# Design review: a minibinder against UPF0102 protein Sulba_0188

The target is the bacterial UPF0102 protein Sulba_0188.

Target sequence: MSVKIGKEAEERACAYLEDEGYAILERNFYSKFGEIDVIALKESTLHFCEVKYSKRYDPIVRITPAKMQKIIKTIHYYLLTHKTRYDYQMDAILITNEKIEIIKNISY

Starting binder sequence: QEDRVLRIKYPIEDPEFDFVLIFRFYLDTGGDVDIDDYLEMLDLLPDTREFEITESELKERVEDVRRRIIEEGLTPNEASREVFRENFPDLQ

None of these binders has been made or assayed, so every structure and every effect on binding is a prediction.

## 1. Candidate N77S

N77S seems not to matter for predicted binding. In the binder's fourth helix, Asn77 hydrogen-bonds to the target's Asp87 and rests against it. The shorter serine gives up the packing but keeps the hydrogen bond, which may be all this position needs to supply. Elsewhere, binder Phe17 loses contact with target Lys83. The starting design remains the parent, the best design so far and the basis for the next mutation.

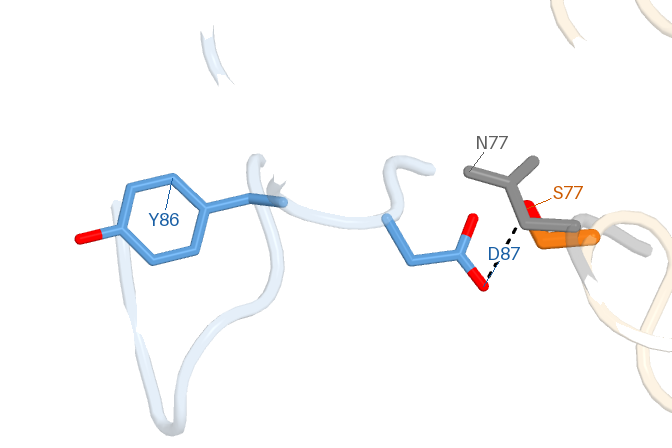
N77S beside target Tyr86 and Asp87, with the old side chain in gray, the new one in orange and the target's residues in blue. The close-ups each come from a single predicted structure, whose polar contacts are dashed; the text counts only contacts that most of the models share.

## 2. Candidate D14R

Introducing D14R leaves the binder's computed affinity essentially unchanged. Asp14, in a binder loop, forms a salt bridge with target Arg85. Arginine gives that up and instead hydrogen-bonds to the target backbone at Leu79, His82 and Thr84. The backbone of binder Glu13 also gains a hydrogen bond to target Arg85, while binder Phe17 leaves target Lys83. The gains and losses plausibly cancel, and the parent stays.

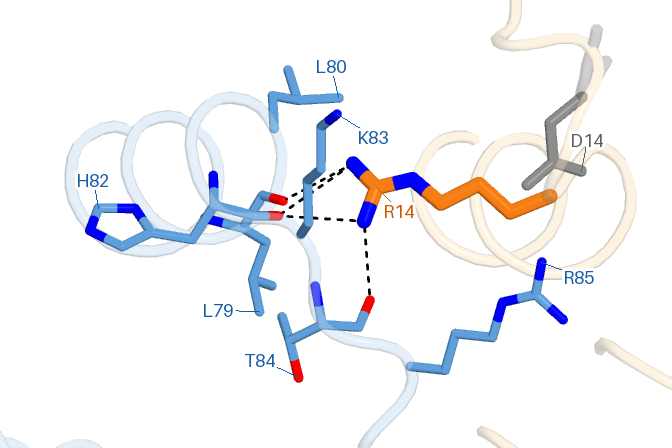
D14R with target Leu79, Leu80, His82, Lys83, Thr84 and Arg85.

## 3. Candidate P11S

In the P11S variant, the binder's modelled hold on the target is stronger. Position 11 lies in the binder's first strand, where neither proline nor serine makes a lasting contact with the target. Elsewhere, binder Phe17 comes away from target Lys83, and binder Asp28 loses its hydrogen bond to target His76.

These contacts do not explain the gain. Replacing proline restores a backbone NH and relaxes a conformational constraint, which might suit the strand better. P11S is carried forward into the new parent.

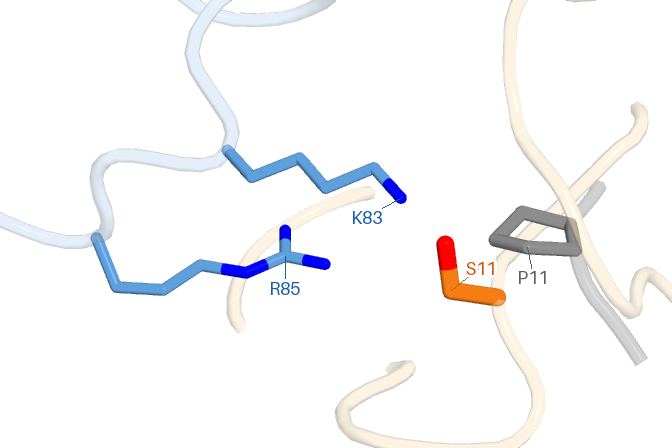
P11S, shown with Lys83 and Arg85 of the target.

## 4. Candidate D28I

Predicted binding by the D28I variant trails that of the parent. Asp28, on the binder's first helix, lies against target Ile72 and Ser107 and hydrogen-bonds to target Tyr88. Isoleucine keeps only the Ile72 contact. A backbone hydrogen bond from binder Asp32 to target Gln69 also disappears, although binder Phe17 returns to target Lys83.

A hydrocarbon side chain cannot accept a hydrogen bond, so this site probably needs a polar group despite the nonpolar neighbor. The parent keeps Asp28.

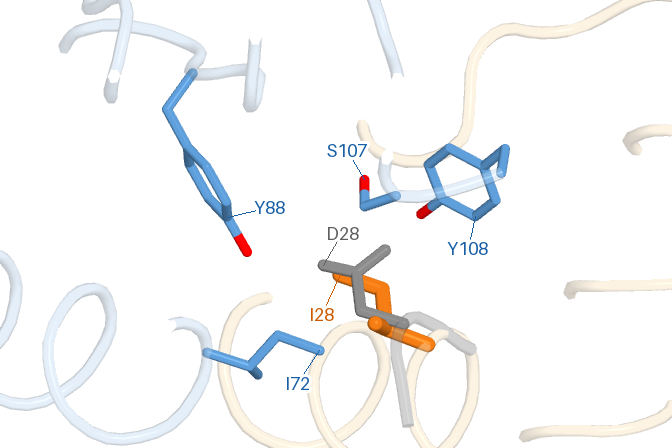
D28I with target Ile72, Tyr88, Ser107 and Tyr108.

## 5. Candidate F17R

The computed interaction with the target benefits from F17R. In the parent, Phe17 on the binder's first helix leans on target Arg85. Arginine instead lies along target Lys83 and hydrogen-bonds to the backbone of target Leu79 and Thr84, where a helix gives way to a loop. The gain comes even though binder Arg24 loses its bond to the backbone of target Tyr88.

Backbone carbonyls near the end of a helix often lack partners, and arginine can donate to them where phenylalanine cannot. That is a likely source of the improvement. F17R joins P11S in the parent.

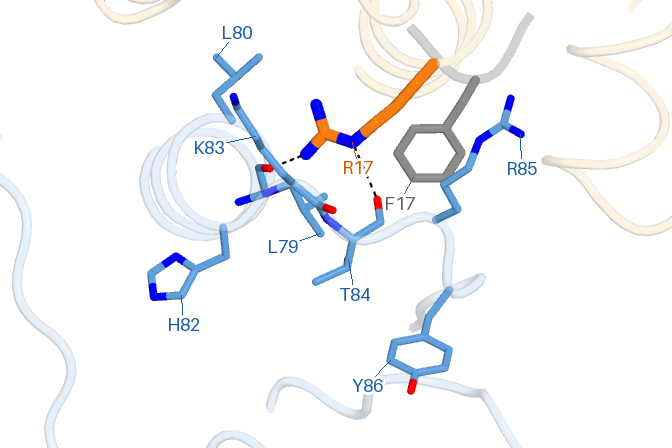
F17R with target Leu79, Leu80 and the stretch from His82 to Tyr86.

## 6. Candidate Y38F

Once Y38F is made, the binder is expected to grip the target more loosely than the parent does. Tyr38, on the binder's second helix, sits against target His76 and Leu80. Phenylalanine only grazes His76 and no longer meets Leu80. Since the two side chains differ by just a hydroxyl, that group may help seat the ring, perhaps through a polar interaction with the histidine. Tyr38 is retained.

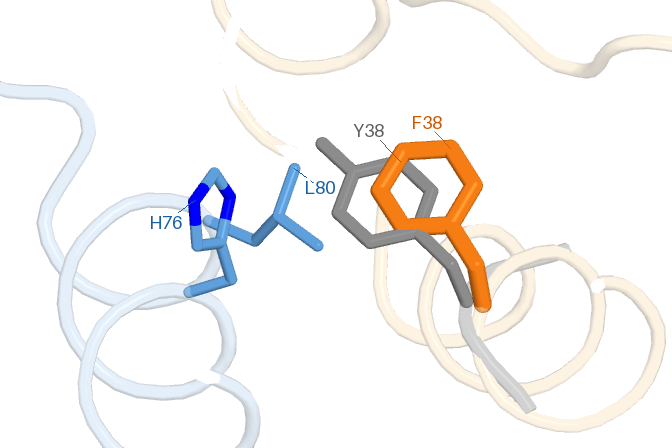
Y38F beside His76 and Leu80 of the target.

## 7. Candidate E40S

E40S appears to make little difference to modelled binding. Glu40, on the binder's second helix, forms a salt bridge with Lys32 in a target loop. Serine is short and uncharged, and it finds no consistent partner on the target. The ion pair may be worth little because water solvates both charges well when they are apart. The mutation is not kept.

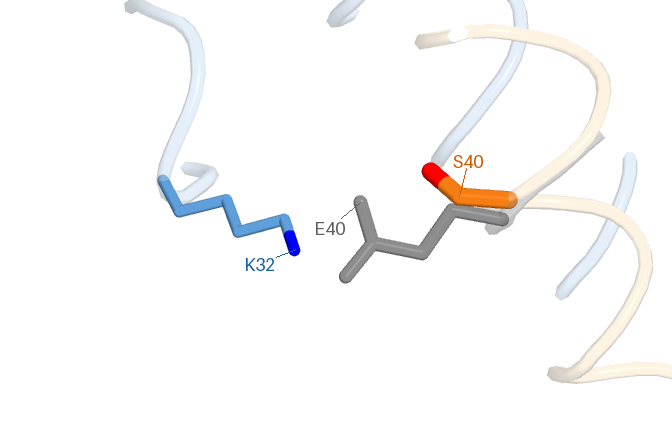
E40S with target Lys32.

## 8. Candidate I69V

Putting I69V into the binder leaves its predicted affinity about where it was. Ile69, on the binder's third helix, touches target Tyr108. Valine keeps the branched, nonpolar character but is one carbon smaller, and the contact lapses. This small patch of packing apparently contributes little, and the parent is unchanged.

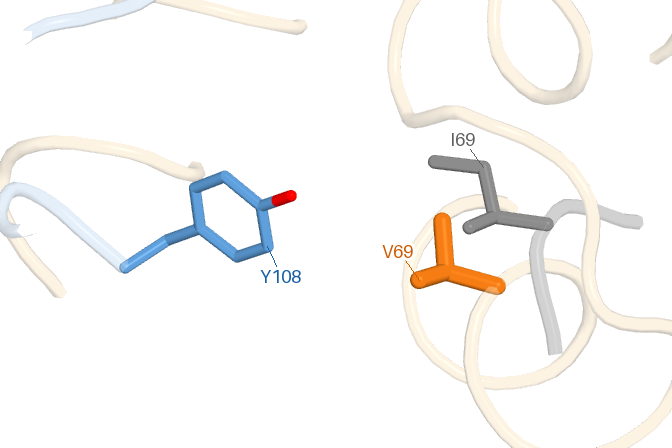
I69V with target Tyr108.

## 9. Candidate R17N

In the R17N variant, the binder's computed hold on the target is much the same. Binder Arg17 bonds to the target backbone at Leu79 and Thr84 and lies along target Lys83. Asparagine keeps the Thr84 bond and settles against target Arg85 instead.

A neutral amide thus does about as well as the arginine that improved on phenylalanine. This suggests that hydrogen bonding to the target loop matters more here than charge or length. Arg17 stays in the parent.

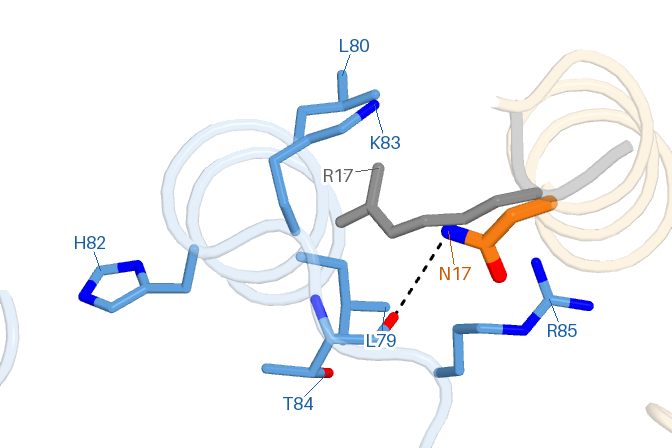
R17N with target Leu79, Leu80 and His82 through Arg85.

## 10. Candidate E13I

Predicted binding by the E13I variant resembles that of the parent. Glu13 sits in a binder loop without a persistent target contact, and isoleucine makes none either. Trading a charge for a hydrophobic group probably achieves little when the target does not bury the new side chain. The parent keeps Glu13.

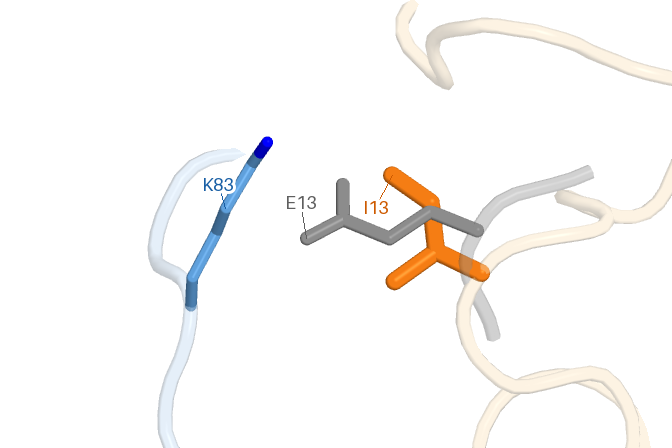
E13I, shown with target Lys83.

## 11. Candidate V33H

The modelled interaction with the target is largely unaffected by V33H. Val33, in the loop between the binder's first two helices, only brushes target Gln69 and Lys73. Histidine offers hydrogen-bonding groups but manages just a glancing contact with Gln69. The position seems too peripheral for either side chain to count, and the mutation is set aside.

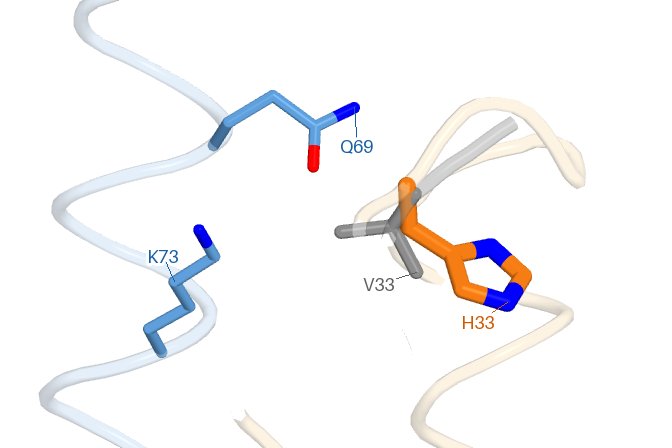
V33H with Gln69 and Lys73 of the target.

## 12. Candidate E13V

With E13V in place, the binder is expected to grip the target about as tightly as the parent does. Like glutamate and isoleucine, valine at this loop position does not engage the target. Binder Arg17 meanwhile exchanges its packing against target Lys83 for a hydrogen bond to the backbone of target His82, with no evident net effect. Position 13 appears tolerant, and the parent stands.

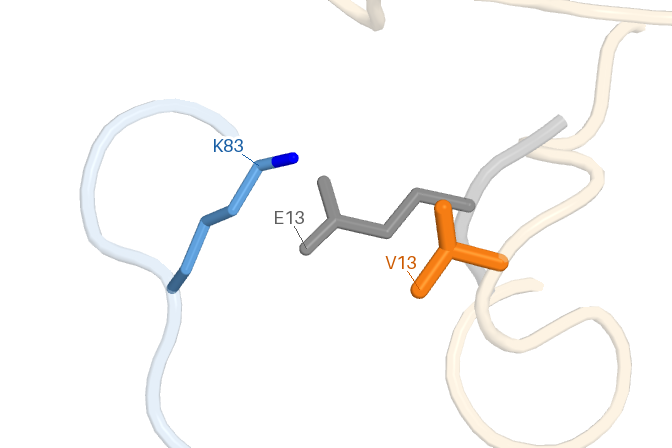
E13V, shown with target Lys83.

## 13. Candidate E40Q

E40Q seems to have little bearing on predicted binding. Glutamine has nearly the shape of binder Glu40 but no charge, and the salt bridge with target Lys32 fades to a light touch. Binder Arg17 and Arg24 gain hydrogen bonds to the target backbone at His82 and Tyr88, respectively. Packing is lost between binder Arg17 and target Lys83, and between binder Asp37 and target Phe33.

Together with E40S, this candidate suggests that the salt bridge is dispensable. It does not replace the parent.

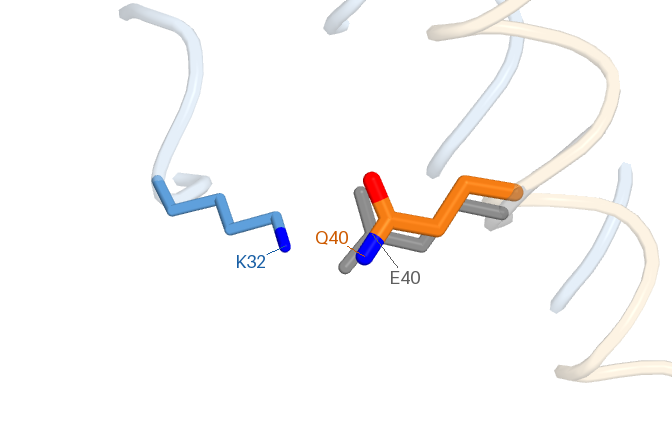
E40Q with target Lys32.

## 14. Candidate D14E

Introducing D14E leaves the binder's modelled affinity about the same. Aspartate and glutamate at this loop position both form a salt bridge with target Arg85, so the flexible side chains presumably absorb the extra methylene. Binder Arg24 also regains its bond to the backbone of target Tyr88, without a clear benefit. The parent retains Asp14.

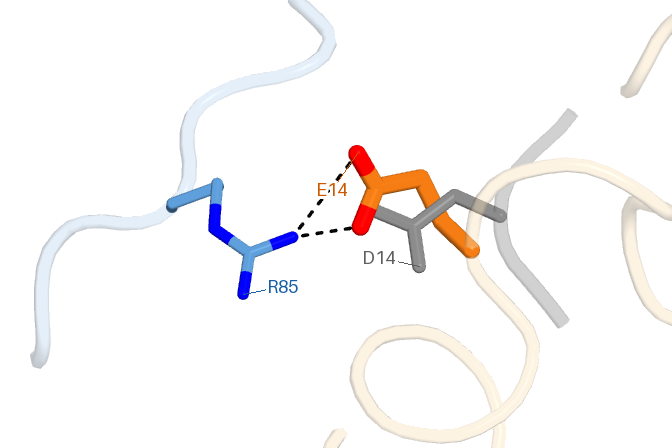
D14E beside target Arg85.

## 15. Candidate F25S

In the F25S variant, the binder's predicted hold on the target is weaker. Phe25, on the binder's first helix, covers Ile72, Lys73 and His76 along a target helix. Serine makes only faint contact with His76, and binder Tyr38 also loses its packing against target Leu80. Binder Asp34 gains packing and a salt bridge with target Lys73, but these do not make up the difference.

The ring probably provides a broad nonpolar surface that a small polar residue cannot replace. Phe25 stays.

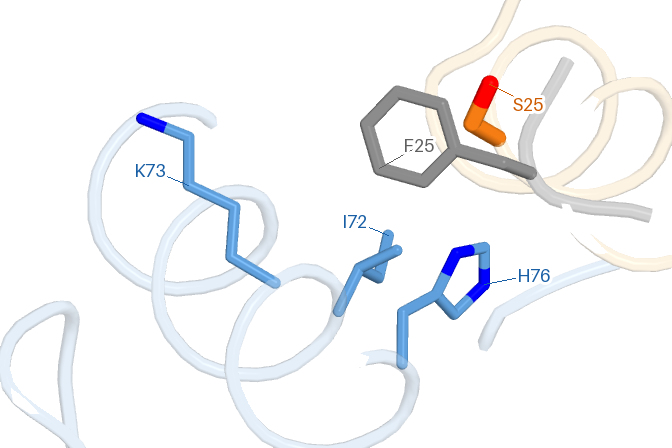
F25S with target Ile72, Lys73 and His76.

## 16. Candidate D28E

Computed binding by the D28E variant surpasses that of the parent. In the current parent, binder Asp28 touches target Ile72 and hydrogen-bonds to target His76 and Tyr88. Glutamate preserves all of this and adds packing against Tyr88. One helical turn away, binder Arg24 gains hydrogen bonds to both the backbone and the side chain of that tyrosine.

Read alongside D28I, the result suggests that the site favors a carboxylate and that a longer reach improves the fit. D28E is carried forward.

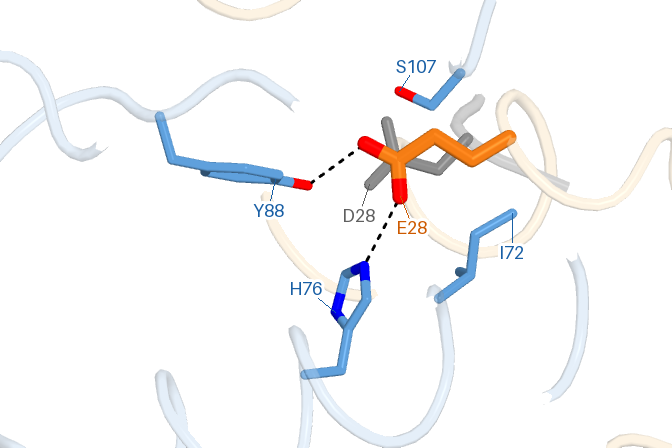
D28E with target Ile72, His76, Tyr88 and Ser107.

## The resulting design

The best design is P11S/F17R/D28E. It is predicted to bind far better than the starting design, and its interface is modelled with confidence.

Final binder sequence: QEDRVLRIKYSIEDPERDFVLIFRFYLETGGDVDIDDYLEMLDLLPDTREFEITESELKERVEDVRRRIIEEGLTPNEASREVFRENFPDLQ

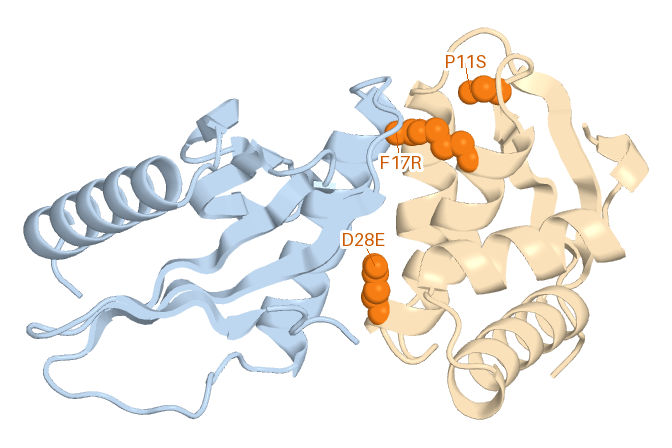
The whole final complex, with the target in pale blue, the binder in pale orange and the side chains changed by P11S/F17R/D28E as orange spheres.

## What this target wants from a binder

The predictions favor broad packing along the target helix from Ile72 to Thr81. Binder position 25 does well with a large nonpolar ring, and position 38 with tyrosine, which hydrogen-bonds to target His76 in the final model. Binder Leu21, Thr29, Met41, Leu42, Leu44 and Leu45 extend this surface, and binder Asp37 pairs with target Lys73, though none of these was varied.

Around that core, the models favor well-placed hydrogen bonds. Binder position 28 does best with glutamate, which reaches target His76 and Tyr88, while binder Arg24 engages target Asp87 and Tyr88. Binder position 17 suits a donor to the target backbone around Thr84, either arginine or asparagine. Serine is also preferred to proline at binder position 11, possibly for the sake of the binder's own fold.

The predictions argue against cutting binder Phe25 down to serine, removing the hydroxyl from binder Tyr38, or placing purely nonpolar side chains at positions 17 and 28. The substitutions tried at binder positions 13, 14, 33, 40, 69 and 77 make little computed difference, even when they break a salt bridge.